The target is a DUF3558 domain-containing protein from Dactylosporangium, possibly just one domain of it. Its binding site is a face of β-strands bordered by loops and a helix. The binder is a helical minibinder of 78 residues.

Target sequence: MTLRTAVLSASVLLALAGCGDDPSGQAQQAETKRNGGLYDAVDVCGLATDDQLKAALGEAPGTKERRDTDSLKACAVDGASGDFYLFMVLVRPSMGAAQQVAYDKNAAKDAKSIDATTFSSVSDGEAHVETANGELVVRVSLVYYQDGGSITDGPAVVGRLHTLLGAITRKT

Starting binder: MEELEKLLERAIDIAEKLGDDESLIIAMVLYKILKKLIKKTNSPELKEIYRRVFKFIHIQMYEFKLDDKYEFVFSILR

In silico complex, binder last:
């Protein structure tokens, strides 16, 4: 039994290392190329249905406020309780979406990877999920207004925000 | 109470027109005042002003990318 199979396995590993630089970037760049133009006209408040907002909030949605700046497009959606709001954000970063998410993850405290392009973070007053989707960064946060109002079940809130994040990425 | 609410709205309008750092500082001061007032009165109008100031602070932090200050500013808000 010749174990030249190990040599073939080594060739596969070398091909993986060598091929990953250019061809795999092409799939990522194709997604980036397709959705970057959507940013110019997007209304982030229109990217989620009321049912999707309710699921993420855990209660009925209230007032929606479109909040666009020079560097981001966003929608803030109050919960009916008045205790917290959803903050949905799209960014078209100059450094590239995957690189921006990696930068944001390193800057966030207690960030946890959900997958290769997606992370979450939870603090007392904010749960945040963020992903790269083509040319765009997509962020969803749940933000508490009041002192003593805080996230009590971080994993449950992150799960709800991650579901909304997925819905938004499918539309961008 | 009505006069105070009008003054607070004017102060917020002025703060939003200031430079980036000045508007954030003023908004944080207004936030602390509003937090105390809301605890003493249960005014729906003051709560609405409070929500507007909080969102302004949060959005300004995202806009200016105050990365080493983000958690610090939010700890003051809490």
């Amino acid at each position: 039994m010749t174990l030249r199979t190990a040599v073939l396995s080594a060739s596969v590993l070398l091909a993986l290392a060598g091929c990953g630089d250019d061809p795999s970037g092409q799939a990522q760049q194709a997604e980036t190329k397709r959705n970057g133009g959507l940013y110019d006209a997007v209304d982030v408040c229109g990217l989620a249905t009321d049912d999707q907002l309710k699921a993420a909030l855990g209660e009925a949605p209230g007032t929606k406020e479109r909040r666009d700046t020079d560097s981001l497009k966003a929608c803030a959606v109050d919960g009916a309780s008045g205790d917290f709001y959803l903050f949905m954000v799209l960014v078209r970063p100059s450094m590239g979406a995957a690189q921006q998410v990696a930068y944001d993850k390193n800057a966030a405290k207690d960030a946890k990877s959900i997958d290769a392009t997606t992370f979450s973070s939870v603090s007392d007053g904010e749960a945040h999920v963020e992903t790269a989707n083509g040319e765009l960064v997509v962020r969803v946060s749940l933000v508490y207004y009041q002192d003593g109002g805080s996230i009590t079940d971080g994993p449950a809130v992150v799960g709800r925000l991650h579901t909304l994040l997925g819905a938004i990425t499918r539309k961008t | 109470m009505e006069e105070l609410e009008k003054l607070l709205e004017r102060a917020i309008d002025i703060a939003e027109k200031l430079g980036d750092d000045e508007s954030l500082i003023i908004a944080m001061v207004l936030y602390k005042i509003l937090k105390k007032l809301i605890k003493k009165t249960n005014s729906p109008e003051l709560k609405e002003i409070y929500r507007r100031v909080f969102k302004f602070i949060h959005i300004q932090m995202y806009e200016f990318k105050l990365d080493d200050k983000y958690e610090f500013v939010f700890s003051i808000l809490r």

All structures and binding outcomes here are computational estimates, and none has been measured. Each round mutates the best binder so far, called the template. At the outset, the binder's third helix lies across the target's Y85, F87 and V143, with its fourth helix adding peripheral contacts.

The first round is K55L+L77V. Binder K55 forms salt bridges with target E65 and D78 and rests against A76, Y85 and Y145, while binder L77 has no lasting contact. It would seem that the pair leaves predicted affinity lower. No reliable docking emerges. Leucine cannot pair with the acids, a plausible cause, though L77V may contribute.

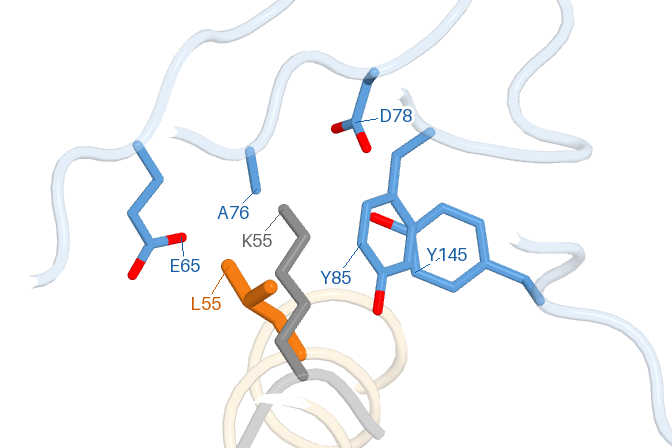
K55L beside target E65, D78, Y85 and Y145, with the old side chain gray, the new one orange and target residues blue. The close-ups each come from a single predicted structure, whose polar contacts are dashed; only those that persist from model to model count as bonds in the text.

Next comes K55R+R78N, replacing the same lysine along with binder R78, which touches target G125 and hydrogen-bonds to the backbone of Y144 and G149. The computed outcome is a complex of about the same stability. The binder shifts, and R55 keeps both salt bridges while adding a hydrogen bond to target Y145. N78 only grazes the target. Preserving the positive charge at 55 probably preserves its role.

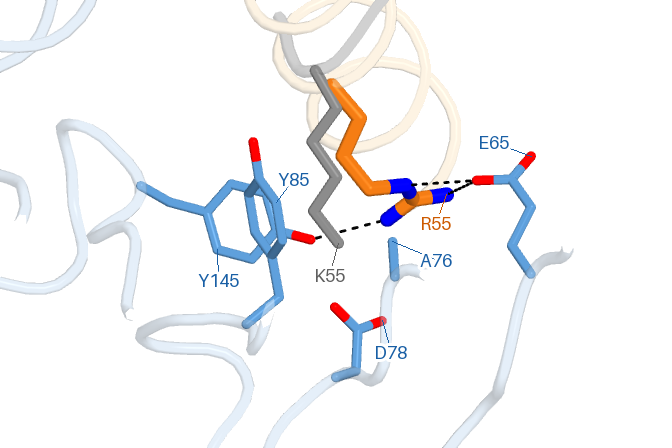
K55R near target E65, D78, Y85 and Y145, with the old binder superimposed on the new placement.

In Y50V+H58F, binder Y50 starts with a hydrogen bond to the backbone of target Q146. Binder H58 hydrogen-bonds to target Y85 and lies against F87 and V143. Following these mutations, the complex shows severely impaired binding in the prediction. The binder finds no dependable placement. Neither new side chain can replace the lost hydrogen bonds, and either loss could matter.

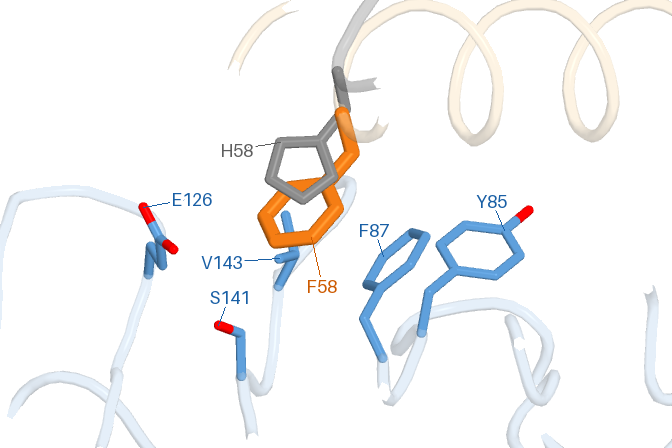
H58F among target Y85, F87, E126 and V143.

F74Y+R78D alters binder F74, which contacts target V143, and again R78, with its bonds to the target backbone. It would seem that modelled affinity stays about where it was. Neither new residue holds a contact, but the binder shifts so that its E16 pairs with target R67 and its Y31 bonds to Q146. These gains may offset the losses.

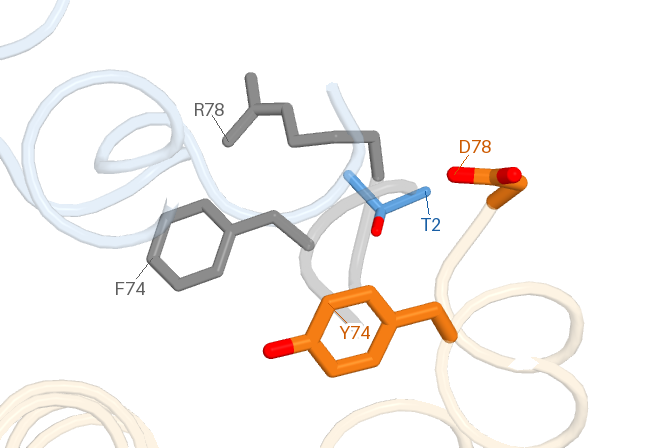
R78D and F74Y with target T2, the old binder overlaid on the new placement.

E22N+R78N combines a change at binder E22, which has no stable target partner, with another replacement of the backbone-binding R78. The predicted outcome leaves the complex essentially unchanged. N22 stays out of contact and N78 brushes target Q146, whose hydrogen-bond partner switches from binder Y50 to Y31. The terminal arginine looks dispensable, perhaps because a mobile chain end anchors little.

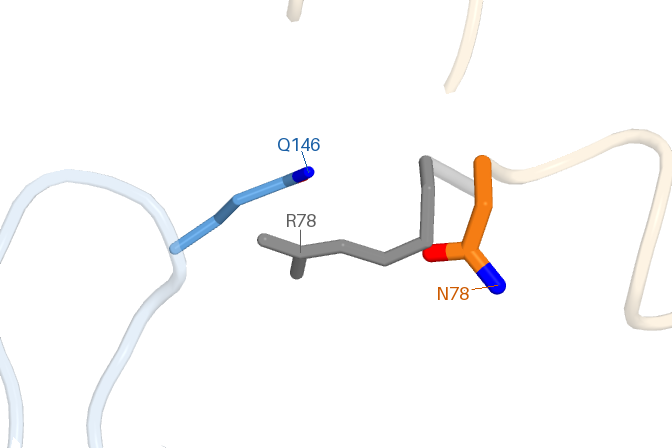
R78N near target Q146, with the old binder aligned to the new placement.

Now consider Y31P+F54W. Binder Y31, in the second helix, has no steady contact in the template, whereas binder F54 nestles against target Y85, V143 and Y145. Following this pair, the complex is expected to show impaired binding. Its geometry becomes uncertain. Proline may disrupt the helix, or tryptophan may crowd the space that phenylalanine fills.

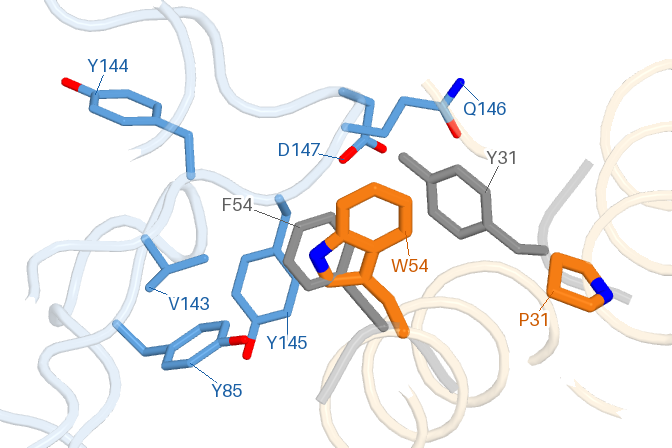
F54W and Y31P, shown with target Y85 and V143 through D147.

Y50G+R78F replaces the binder residues that bond to the target backbone at Q146 and at Y144 and G149. It would seem that computed affinity remains much as it was. Neither replacement engages the target, but after a shift binder E16 pairs with target R67 and binder Y31 leans on Q146. Y50 is evidently not essential here, which points toward H58F in the earlier Y50V+H58F result without isolating it.

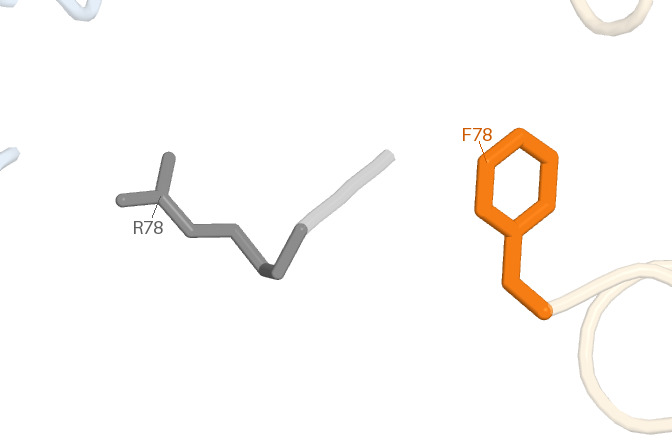
R78F with the old binder laid over the new placement and no target residue near enough to draw.

In R51K+E71M, binder R51 initially bonds to the backbone of target G82 and lies along Y145, while binder E71 skims target K109. The modelled outcome is little change in stability. K51 keeps only the Y145 contact and M71 has none, while the E16 and Y31 interactions just seen recur. The hydrocarbon stem at 51 may matter more than its tip.

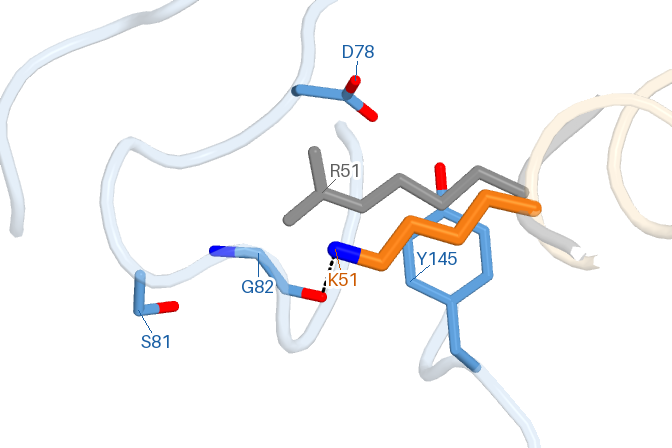
R51K beside target D78, S81, G82 and Y145.

The next round is I59F+D67E. Binder I59 sits against target R67 and F87, and binder D67 hydrogen-bonds to target Y103. Following these mutations, the complex shows greatly improved predicted binding, and this design becomes the template. The binder shifts, and F59 reaches target L72 and A74 as well as R67 and F87. Binder E67 forms a salt bridge with target R139, despite approaching the like-charged D104. Fuller hydrophobic packing and the new charge pair could both help.

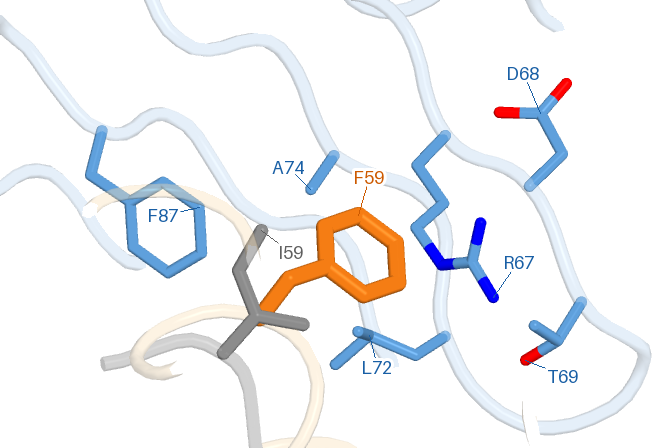
I59F among target R67, T69, L72, A74 and F87.

R52K+Y62R changes binder R52, which hardly reaches target E65, and binder Y62, which covers target L72, F87 and V89. It would seem that this leaves predicted affinity much lower. K52 has no regular partner, and R62 trades the hydrophobic contacts for a salt bridge with target E126 as the binder moves. A charge pair is probably poor compensation for uncovering that nonpolar patch.

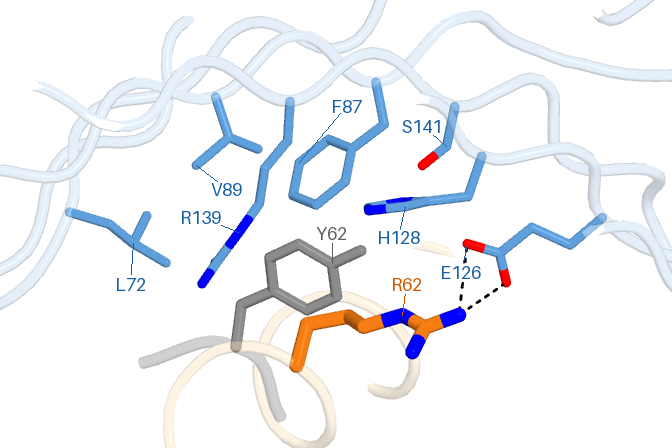
Y62R with target L72, F87, V89, E126 and R139.

For E63G+E67F, the starting contacts are binder E63's hydrogen bonds to target T69 and S71, and binder E67's salt bridge with R139. The computed outcome is a strongly destabilized complex. G63 scarcely meets target L72, and F67 settles against A108 and H128. Losing the polar contacts may be costly, and glycine also tends to weaken a helix.

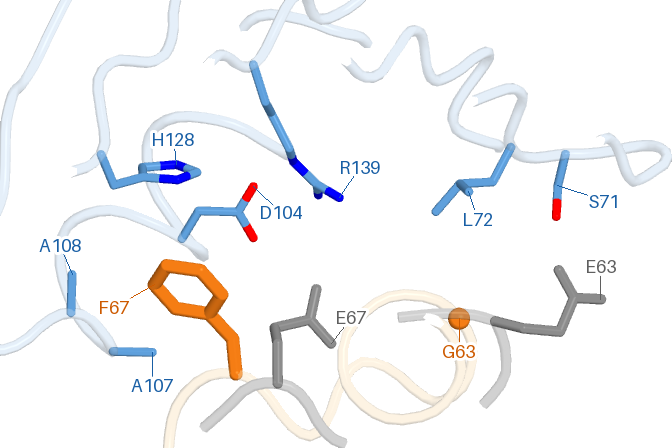
E67F and E63G near target S71, L72, A108, H128 and R139.

F56V+H58L replaces binder F56, which rests on target R67, and H58, still bonded to target Y85 beside F87 and V143. Following this pair, modelled binding is severely impaired. No trustworthy arrangement is found. Both nonpolar replacements of H58 now accompany large losses, suggesting that its polar ring matters, although neither is tested alone.

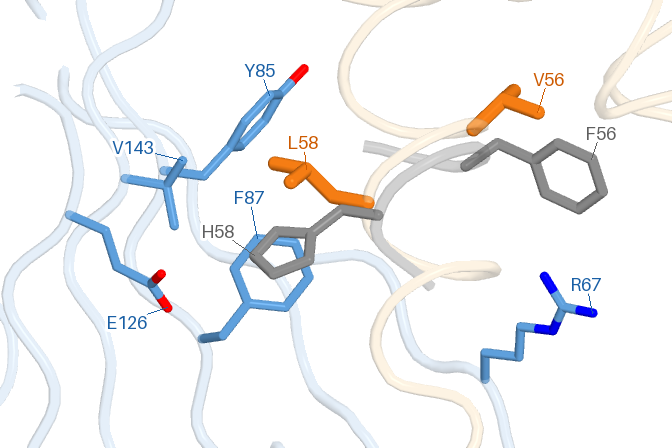
H58L and F56V with target R67, Y85, F87 and V143.

In Y50D+F56M, binder Y50 begins against target Y145 and bonded to the Q146 backbone, while binder F56 begins against target R67. It would seem that expected affinity ends up lower. D50 loses contact and M56 only grazes the arginine. Since glycine at 50 was tolerated in the earlier template, the cause may be the added charge near target D147 or the missing ring at 56.

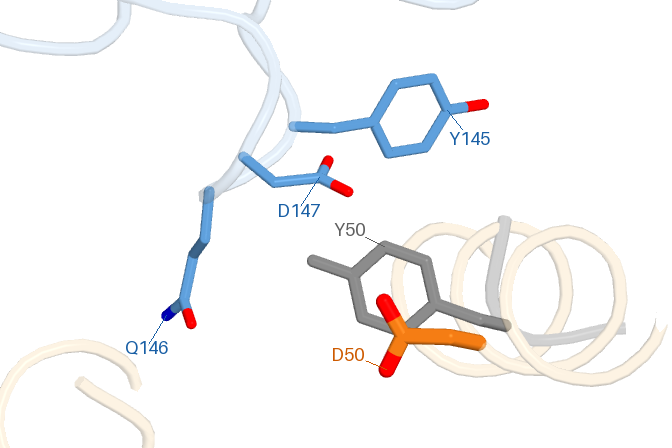
Y50D beside target Y145, Q146 and D147.

K55R+E63R revisits binder K55, paired with target E65 and D78, and binder E63, bonded to target T69 and S71. The predicted outcome is a more stable complex, and both mutations enter the template. R55 retains the salt bridges and adds packing and a hydrogen bond with target Y145, while R63 simply lies against T69. As the binder shifts, its E16 and R51 form salt bridges with target R67 and D147, respectively. K55R appeared earlier in a neutral pair, so the gain may depend on E63R or on the changed background. The hydrogen bonds of E63 seem replaceable.

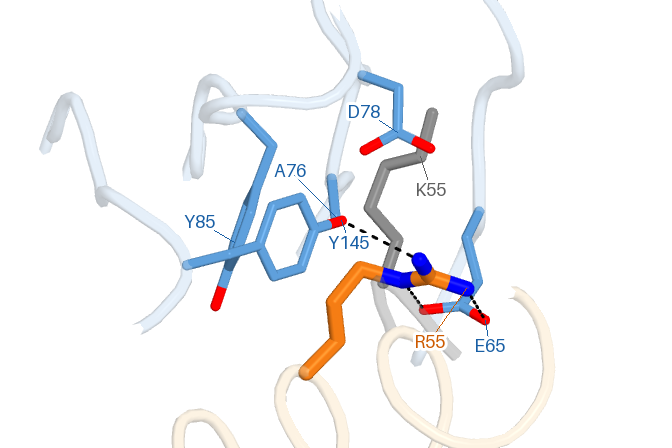
K55R with target E65, A76, D78, Y85 and Y145.

R51L+K65Y changes binder R51, now contacting target G82, Y145 and D147, and binder K65, which just reaches target A107. Following these mutations, the complex shows improved computed binding, and both are carried forward. L51 keeps only the Y145 contact. Binder Y65 spreads over Y103, D104 and A107 of the target helix and hydrogen-bonds to D104, while a shift lets binder Y62 bond to target R139. The broader footprint is a likely explanation, though leucine may help too.

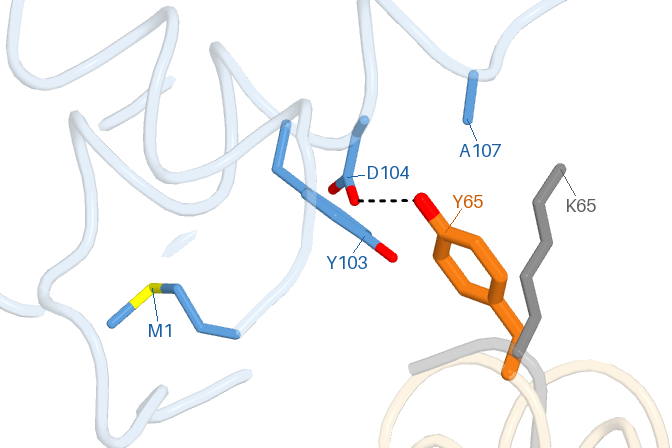
K65Y near target Y103, D104 and A107.

In F59E+R63M, binder F59 starts out surrounded by target R67, T69, L72, A74 and F87, and binder R63 now leans on target L72. It would seem that the pair leaves predicted affinity far lower. The model gives no credible docking. Putting a carboxylate into a largely nonpolar pocket is the likelier problem, but R63M cannot be excluded.

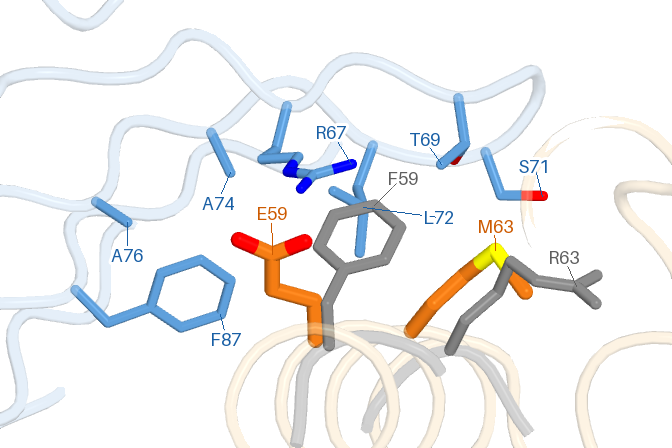
F59E and R63M among target R67, T69, L72, A74 and F87.

The best design overall carries R51L+K55R+I59F+E63R+K65Y+D67E. It is predicted to bind far better than the starting binder, with a well-defined interface.

Final binder: MEELEKLLERAIDIAEKLGDDESLIIAMVLYKILKKLIKKTNSPELKEIYLRVFRFIHFQMYRFYLEDKYEFVFSILR

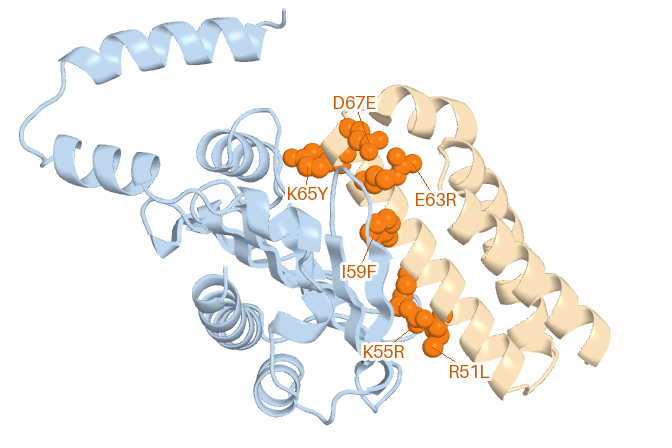
The final complex, with the target pale blue, the binder pale orange and side chains that differ from the start as orange spheres.

For this target, the predictions favor a third helix that lays aromatic side chains across the strands: binder F54 against target Y85, V143 and Y145, binder F59 beside target L72, A74 and F87, and binder Y62 over target L72, F87 and V89. They also favor F56 against target R67 and tyrosine at binder position 65 reaching the target helix.

The preferred polar anchors are a positive residue at binder 55, facing target E65 and D78, and histidine at 58, bonded to target Y85. Binder 51 seems to need only a hydrocarbon surface for target Y145. The best design has arginine at 63 and glutamate at 67, though that glutamate ends up contacting target S71 rather than R139. Binder 78 tolerates varied side chains.

The predictions argue against charge at binder 59 or 62, nonpolar replacements at 55 or 58, extra bulk at 54, and proline at 31 or glycine at 63 within their helices. Because every mutation comes with a partner, these preferences remain inferences from paired changes.